# Editing a minibinder against a YecA family protein

The target is a YecA family protein from Gammaproteobacteria.

Target sequence: MSNPLIQRYERWSSALELAHVMASAAELHGLIAGMLSAGVKADAKTLLPVLYDFLNDGQALPKELAYQVQQLIDATAASLEQSDFSFSLLVPSDDDSLFERLEALVEWSQAFLVGFAVQQTDLSLLAEDVREAIDQLTEVTRVDIHTVTDGSKNENEEAYFLVLEHVRMMVFCCFNEVGLKVSPLPAQGKTLH

Starting binder: PTALEIYAEIQKFIDEAKKNLKPLEELFEFVDRQEKEAPSLMRLFRRILESAKAKGQDSDESILNTLNLLEIVLNLYTKKEIKRLQ

Here is the predicted structure of the unmutated complex.
Amino acid sequence: MSNPLIQRYERWSSALELAHVMASAAELHGLIAGMLSAGVKADAKTLLPVLYDFLNDGQALPKELAYQVQQLIDATAASLEQSDFSFSLLVPSDDDSLFERLEALVEWSQAFLVGFAVQQTDLSLLAEDVREAIDQLTEVTRVDIHTVTDGSKNENEEAYFLVLEHVRMMVFCCFNEVGLKVSPLPAQGKTLH
Amino acid sequence: PTALEIYAEIQKFIDEAKKNLKPLEELFEFVDRQEKEAPSLMRLFRRILESAKAKGQDSDESILNTLNLLEIVLNLYTKKEIKRLQ
Repeated sequence: MSNPLIQRYERWSSALELAHVMASAAELHGLIAGMLSAGVKADAKTLLPVLYDFLNDGQALPKELAYQVQQLIDATAASLEQSDFSFSLLVPSDDDSLFERLEALVEWSQAFLVGFAVQQTDLSLLAEDVREAIDQLTEVTRVDIHTVTDGSKNENEEAYFLVLEHVRMMVFCCFNEVGLKVSPLPAQGKTLH
Repeated sequence: PTALEIYAEIQKFIDEAKKNLKPLEELFEFVDRQEKEAPSLMRLFRRILESAKAKGQDSDESILNTLNLLEIVLNLYTKKEIKRLQ
């Protein structure tokens, strides 16, 4: 199934707004990816309580939205495992303003770090490549999006995509070196049923 | 007090805890004191502290790393509140 709708930023933003959830779609997806990359088991019973605390002030999401979040958890876990680099960040589309995309990228990265921290509380125990990835993700969260417009539009767009890809690679580093080793996902494509 | 004033007080505690290397027990006590005023943030703090406790992470270095993670969470909540007030 090729379903770009499951990662469509505007659909998620509308669902969150309709449910009166003050968190952004970027925060939702970043938190999920962070927990999975740190080794949290890819099941709703484990992730939903953390999501409720971060996104909804400790209150459960409405059942329909909770089901959609469960599907997002499964899709995110599957995409992190795939060797074709299919994982992508849930951020506004390329048609949206640079400001909106940068804001979402920063929010995504912040939420990723929060999700990672829930499970990996002592970074000194992690491999050097993982520690460097976390440091680089932290630098992304420090970007001042209000001053990023000094270059030409083309230069700003190119820089955005380089940073977005950089974040994606850092996520893969964390997942492959930590999450996959601590909590391996079920094997894909082994079907005897 | 406002959410931002509460978060500023929490930041001051984190700064002091880093300076004096407060033990995990004192960090839990602070979470308990602040839970009524910042329940969502304190639940996340508690999850992080519980994980550190379960892993026996009570050395000076481990406590500093834990405090840095709490600070990241606090900064995210502060940014969310600023955005909400806009």

All structures and binding outcomes here are computed predictions, not measurements.

## Helix 3 and the ends of helix 4

The first mutant is R43Y, in binder helix 3, where R43 forms a salt bridge with target D53 and a hydrogen bond to the target's D57 backbone. The edit hurts predicted binding, so the start remains the incumbent. The tyrosine cannot be placed reliably; losing the charge pair is a plausible cost.

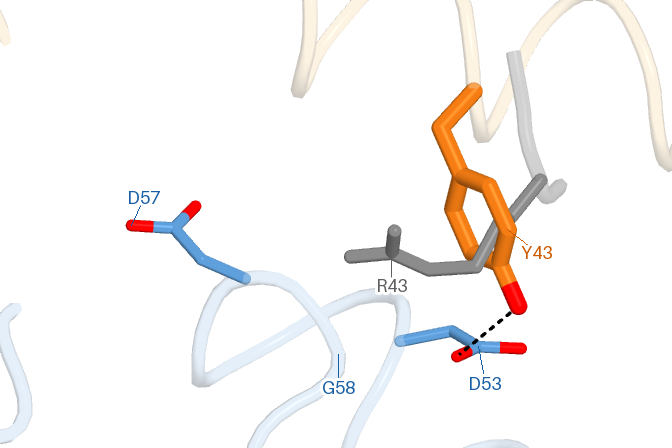
R43Y near target D53, D57 and G58, with the old side chain gray, the new one orange and target residues blue. Here and below, any dashes link polar atoms that lie close in one sampled model; the text goes by what most predictions agree on, which may be fewer bonds.

S40T changes a serine that rests against target D57 and hydrogen-bonds to the target's D53 backbone. With S40T, the binder is expected to bind about as tightly, and ties are not carried forward. Threonine keeps only the D57 contact, suggesting the hydrogen bond is dispensable.

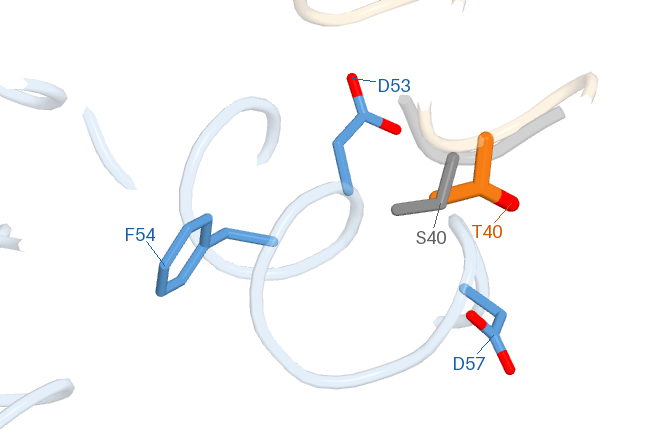
S40T beside target D53, F54 and D57.

In helix 4, Y77L replaces a tyrosine that meets target F54 and hydrogen-bonds to the target's D53 backbone. The modeled edit appears to leave binding unaffected. Leucine loses the bond but still touches F54, so hydrophobic contact may be what counts.

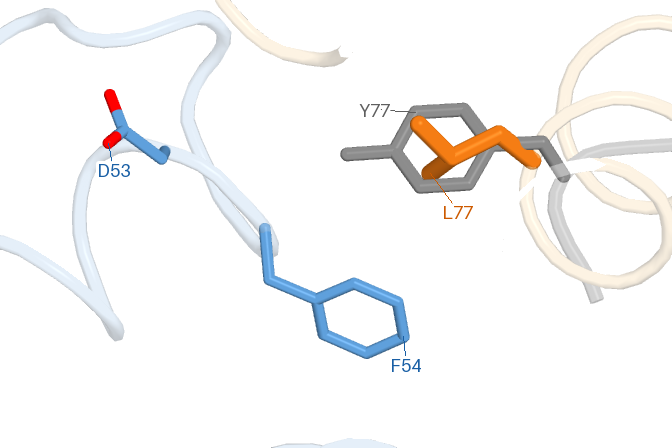
Y77L with target D53 and F54.

K83Y removes a lysine paired with target E103 and E107. Relative to the incumbent, the mutant is predicted to be an equivalent binder. Tyrosine lies against E103 and hydrogen-bonds to it, perhaps offsetting the lost salt bridges.

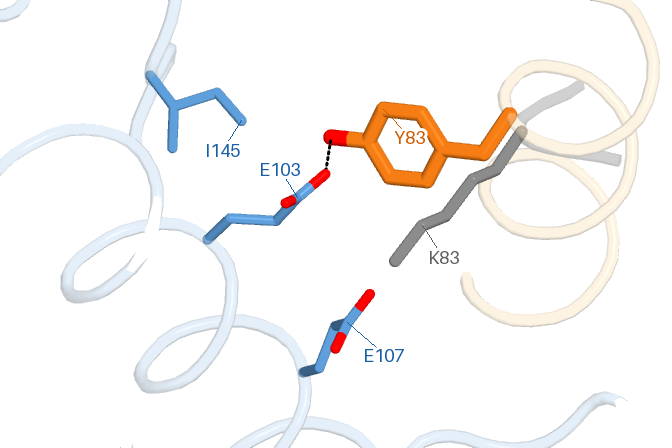
K83Y near target E103, E107 and I145.

R47E reverses the charge of a helix 3 arginine that touches target P49 and V50 and pairs with target D53. In the model, this hurts binding. No reliable placement emerges for the glutamate, but repulsion from D53 is a likely cause.

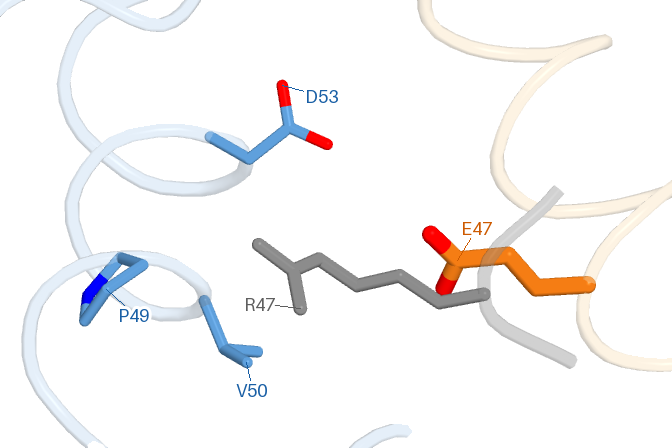
R47E with target P49, V50 and D53.

E61D shortens a glutamate early in helix 4 that only grazes target S124. The mutant is expected to bind about as tightly as the incumbent. Aspartate makes no lasting contact, and there was probably little to lose.

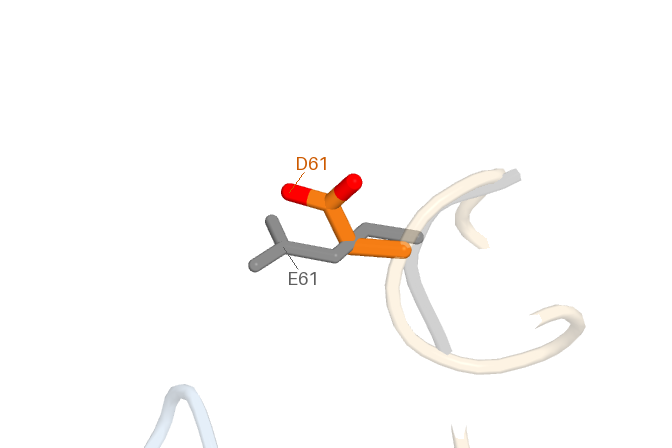
E61D, with the old binder laid onto the new pose and no target residue close enough to draw.

At the other end of that helix, R84V replaces an arginine lying against target M22. Modeled binding appears unaffected. Valine only brushes M22, which suggests a minor contact. Elsewhere, binder T66 gains a bond to the target's T121 backbone, while binder L76 leaves target V114.

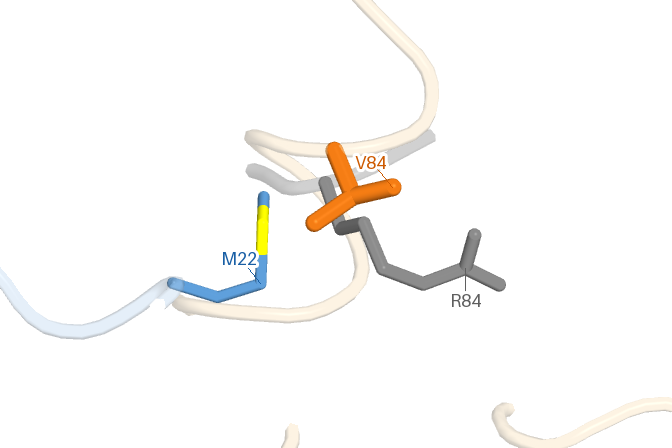
R84V beside target M22.

R47K returns to the arginine paired with target D53, this time keeping the charge. The prediction is a binder equivalent to the incumbent. Lysine touches target V50 without forming the salt bridge, so avoiding a negative charge may matter more than the bridge itself.

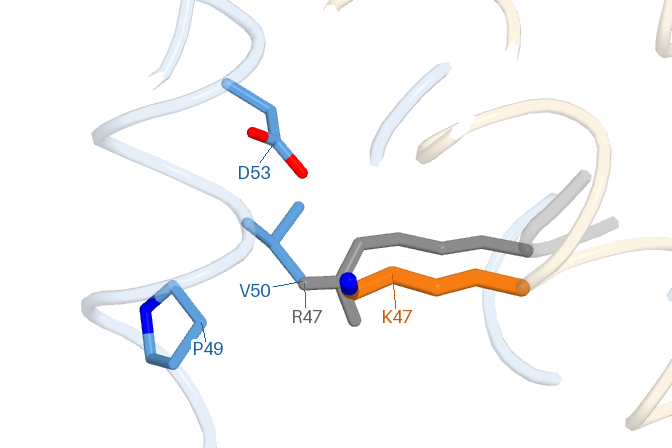
R47K with target P49, V50 and D53.

## The contact face of helix 4

I72M replaces an isoleucine that scarcely reaches target L113. The edit helps predicted binding and enters the incumbent. Methionine settles against L113, and binder T66 gains a hydrogen bond to the target's T121 backbone. The longer, flexible side chain probably closes a hydrophobic gap.

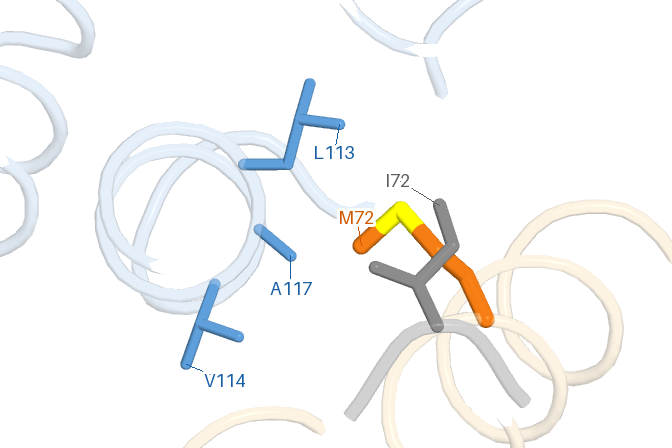
I72M facing target L113, V114 and A117.

M72W puts a large aromatic ring where methionine meets target L113. With M72W, the binder is expected to bind less tightly. Tryptophan still touches L113, but binder I48 loses target A117 and T121, and binder N65 no longer packs against target D122. The bulk may prop the surfaces apart.

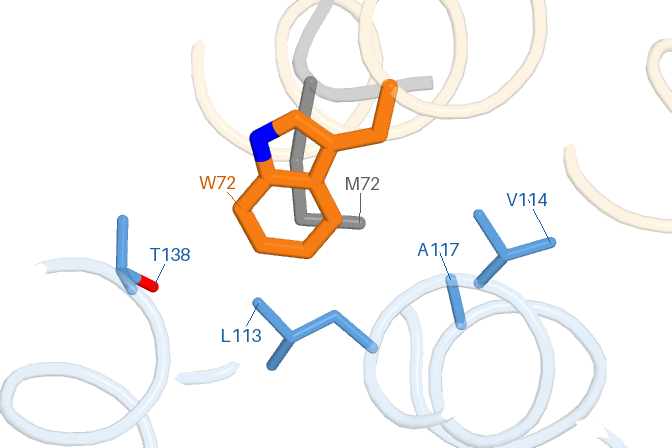
M72W among target L113, V114, A117 and T138.

L69N substitutes a polar amide for a leucine that contacts target A117, T121 and L123. The modeled edit appears to enhance binding greatly, and the incumbent becomes L69N+I72M. Asparagine stays against A117 and hydrogen-bonds to the T121 backbone. Satisfying this loop backbone, as a leucine side chain cannot, probably outweighs the contacts lost at binder I48 and N65.

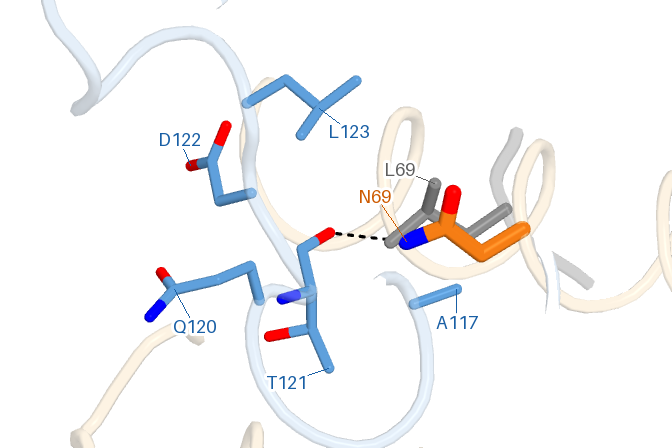
L69N with target A117, Q120, T121, D122 and L123.

K79N shortens a lysine in light contact with target V106 and Q110. Relative to the incumbent, the mutant is predicted to be a poorer binder. Asparagine holds no steady contact. Reach or positive charge may matter, though such faint contacts do not explain the result well.

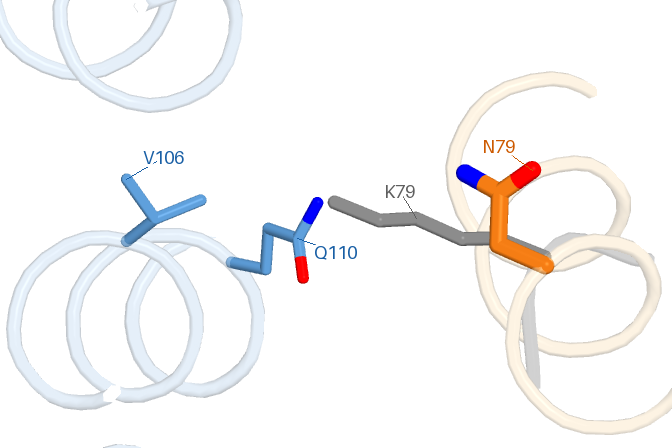
K79N near target V106 and Q110.

N65I replaces an asparagine that sits against target D122 and hydrogen-bonds to it. This hurts computed binding. Isoleucine merely skims target T121 through S124, and the likely cost is leaving the aspartate without this polar partner.

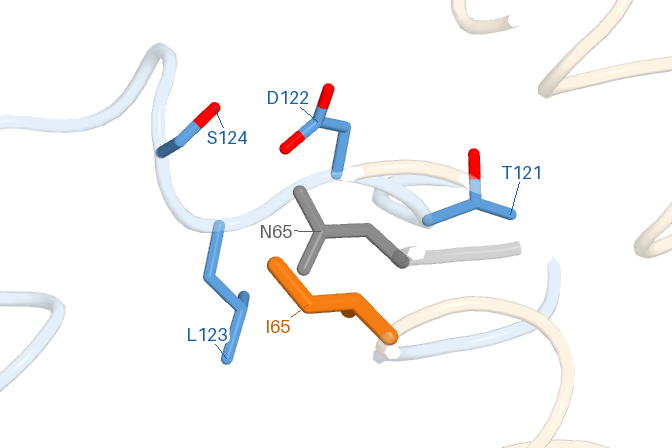
N65I along target T121, D122, L123 and S124.

M72L changes the methionine, which now touches target L113 and V114. The mutant is expected to bind less tightly. Leucine keeps both partners, so local contacts do not explain the drop. Binder S51 and Q57 lose target Q119 and L125 respectively, hinting at a shifted fit.

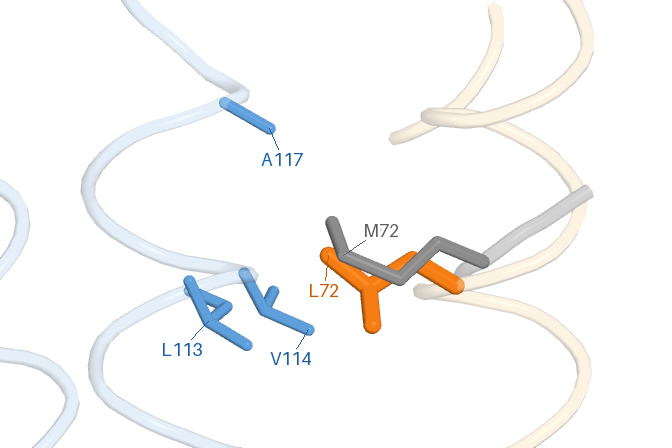
M72L facing target L113, V114 and A117.

V73Y enlarges a valine resting on target V114. In the model, it appears to impair binding severely. Tyrosine reaches target F54 as well as V114, but binder S51 and Q57 again lose those partners. The ring is probably too large to fit without displacing the binder.

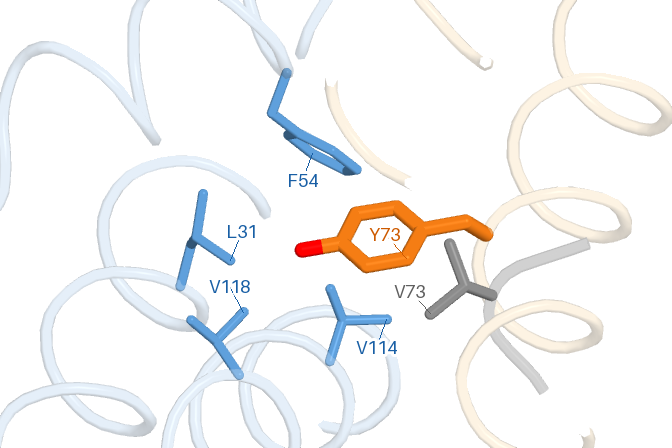
V73Y among target L31, F54, V114 and V118.

Y77E puts an acid in place of the tyrosine contacting target F54 and the D53 backbone. The predicted result is a far poorer binder than the incumbent. Glutamate finds no stable partner. Since leucine is tolerated here, the likely causes are lost hydrophobic contact and a negative charge near D53.

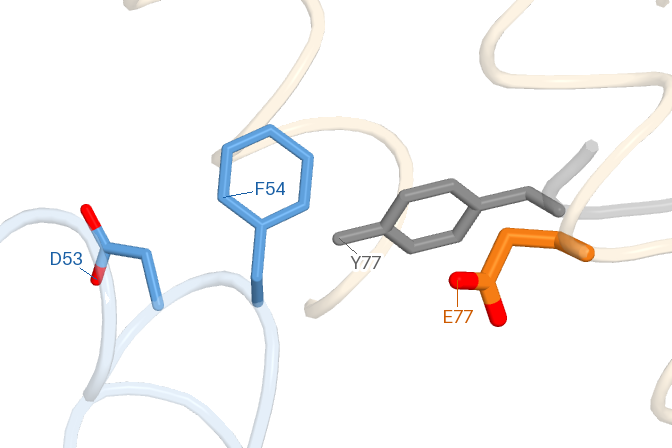
Y77E with target D53 and F54.

## Around the target's T121 loop

S51I replaces a helix 3 serine that hydrogen-bonds to the target's Q119 backbone. It helps predicted binding and joins the incumbent. Isoleucine lies against target Q119 and T121, binder R47 and I48 both reach target V118, and I48 regains T121. This broader packing seems to outweigh the losses, which include the serine's bond and R47's salt bridge to target D53.

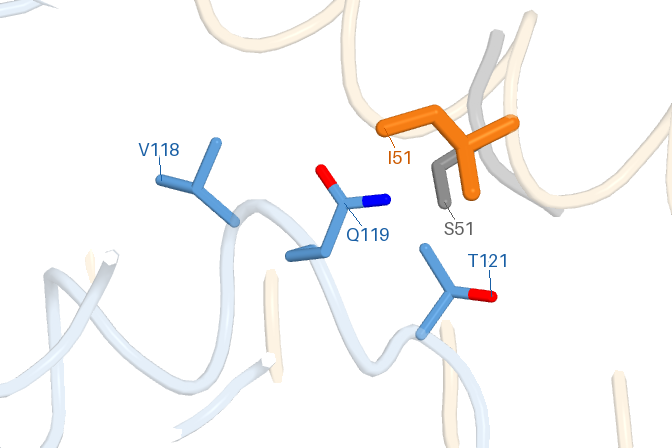
S51I beside target V118, Q119 and T121.

N65H changes the asparagine that now hydrogen-bonds to target D122 and S124. With N65H, the binder is expected to bind about as tightly, so N65 stays. Histidine rests against both residues without those bonds, and binder N69 loses its hold on target T121. New packing, including binder Q57 against D122, may compensate, but the contacts do not clearly explain the tie.

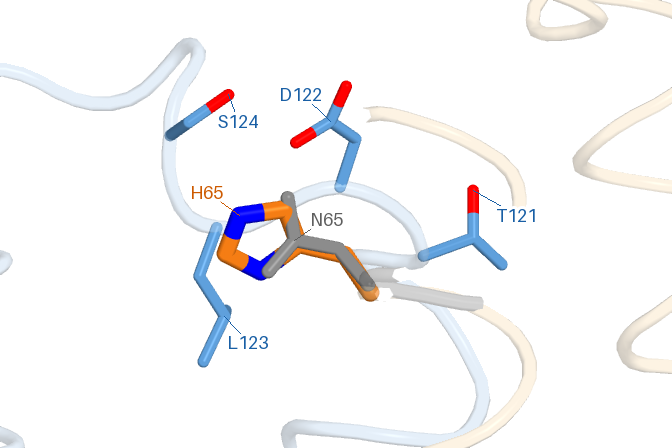
N65H along target T121, D122, L123 and S124.

## The whole interface

The best design overall is S51I+L69N+I72M, which has a confidently modeled interface and is predicted to bind far better than the start.

Final binder: PTALEIYAEIQKFIDEAKKNLKPLEELFEFVDRQEKEAPSLMRLFRRILEIAKAKGQDSDESILNTLNNLEMVLNLYTKKEIKRLQ

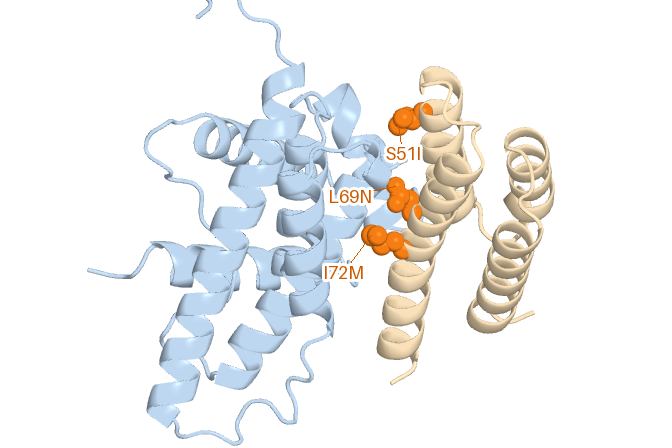
The final complex, with the target pale blue, the binder pale orange and side chains that differ from the start as orange spheres.

Along the target's L113 to T121 stretch, the predictions favor asparagine at binder position 69, which in the final model bonds to the backbone of target A117, Q120 and T121. Around it they favor well-sized hydrophobic side chains: isoleucine at 51, methionine over isoleucine, leucine or tryptophan at 72, and compact valine over tyrosine at 73.

Near target D53 and F54, they favor arginine at binder position 43, arginine or lysine at 47, and tyrosine or leucine at 77. Elsewhere on the binder, position 65 suits a polar residue and 79 prefers lysine to asparagine, while 40, 61, 83 and 84 tolerate the one edit tried at each. The predictions argue most against an acid at 77 and an aromatic ring at 73, and also against an acid at 47 or a bulky ring at 72.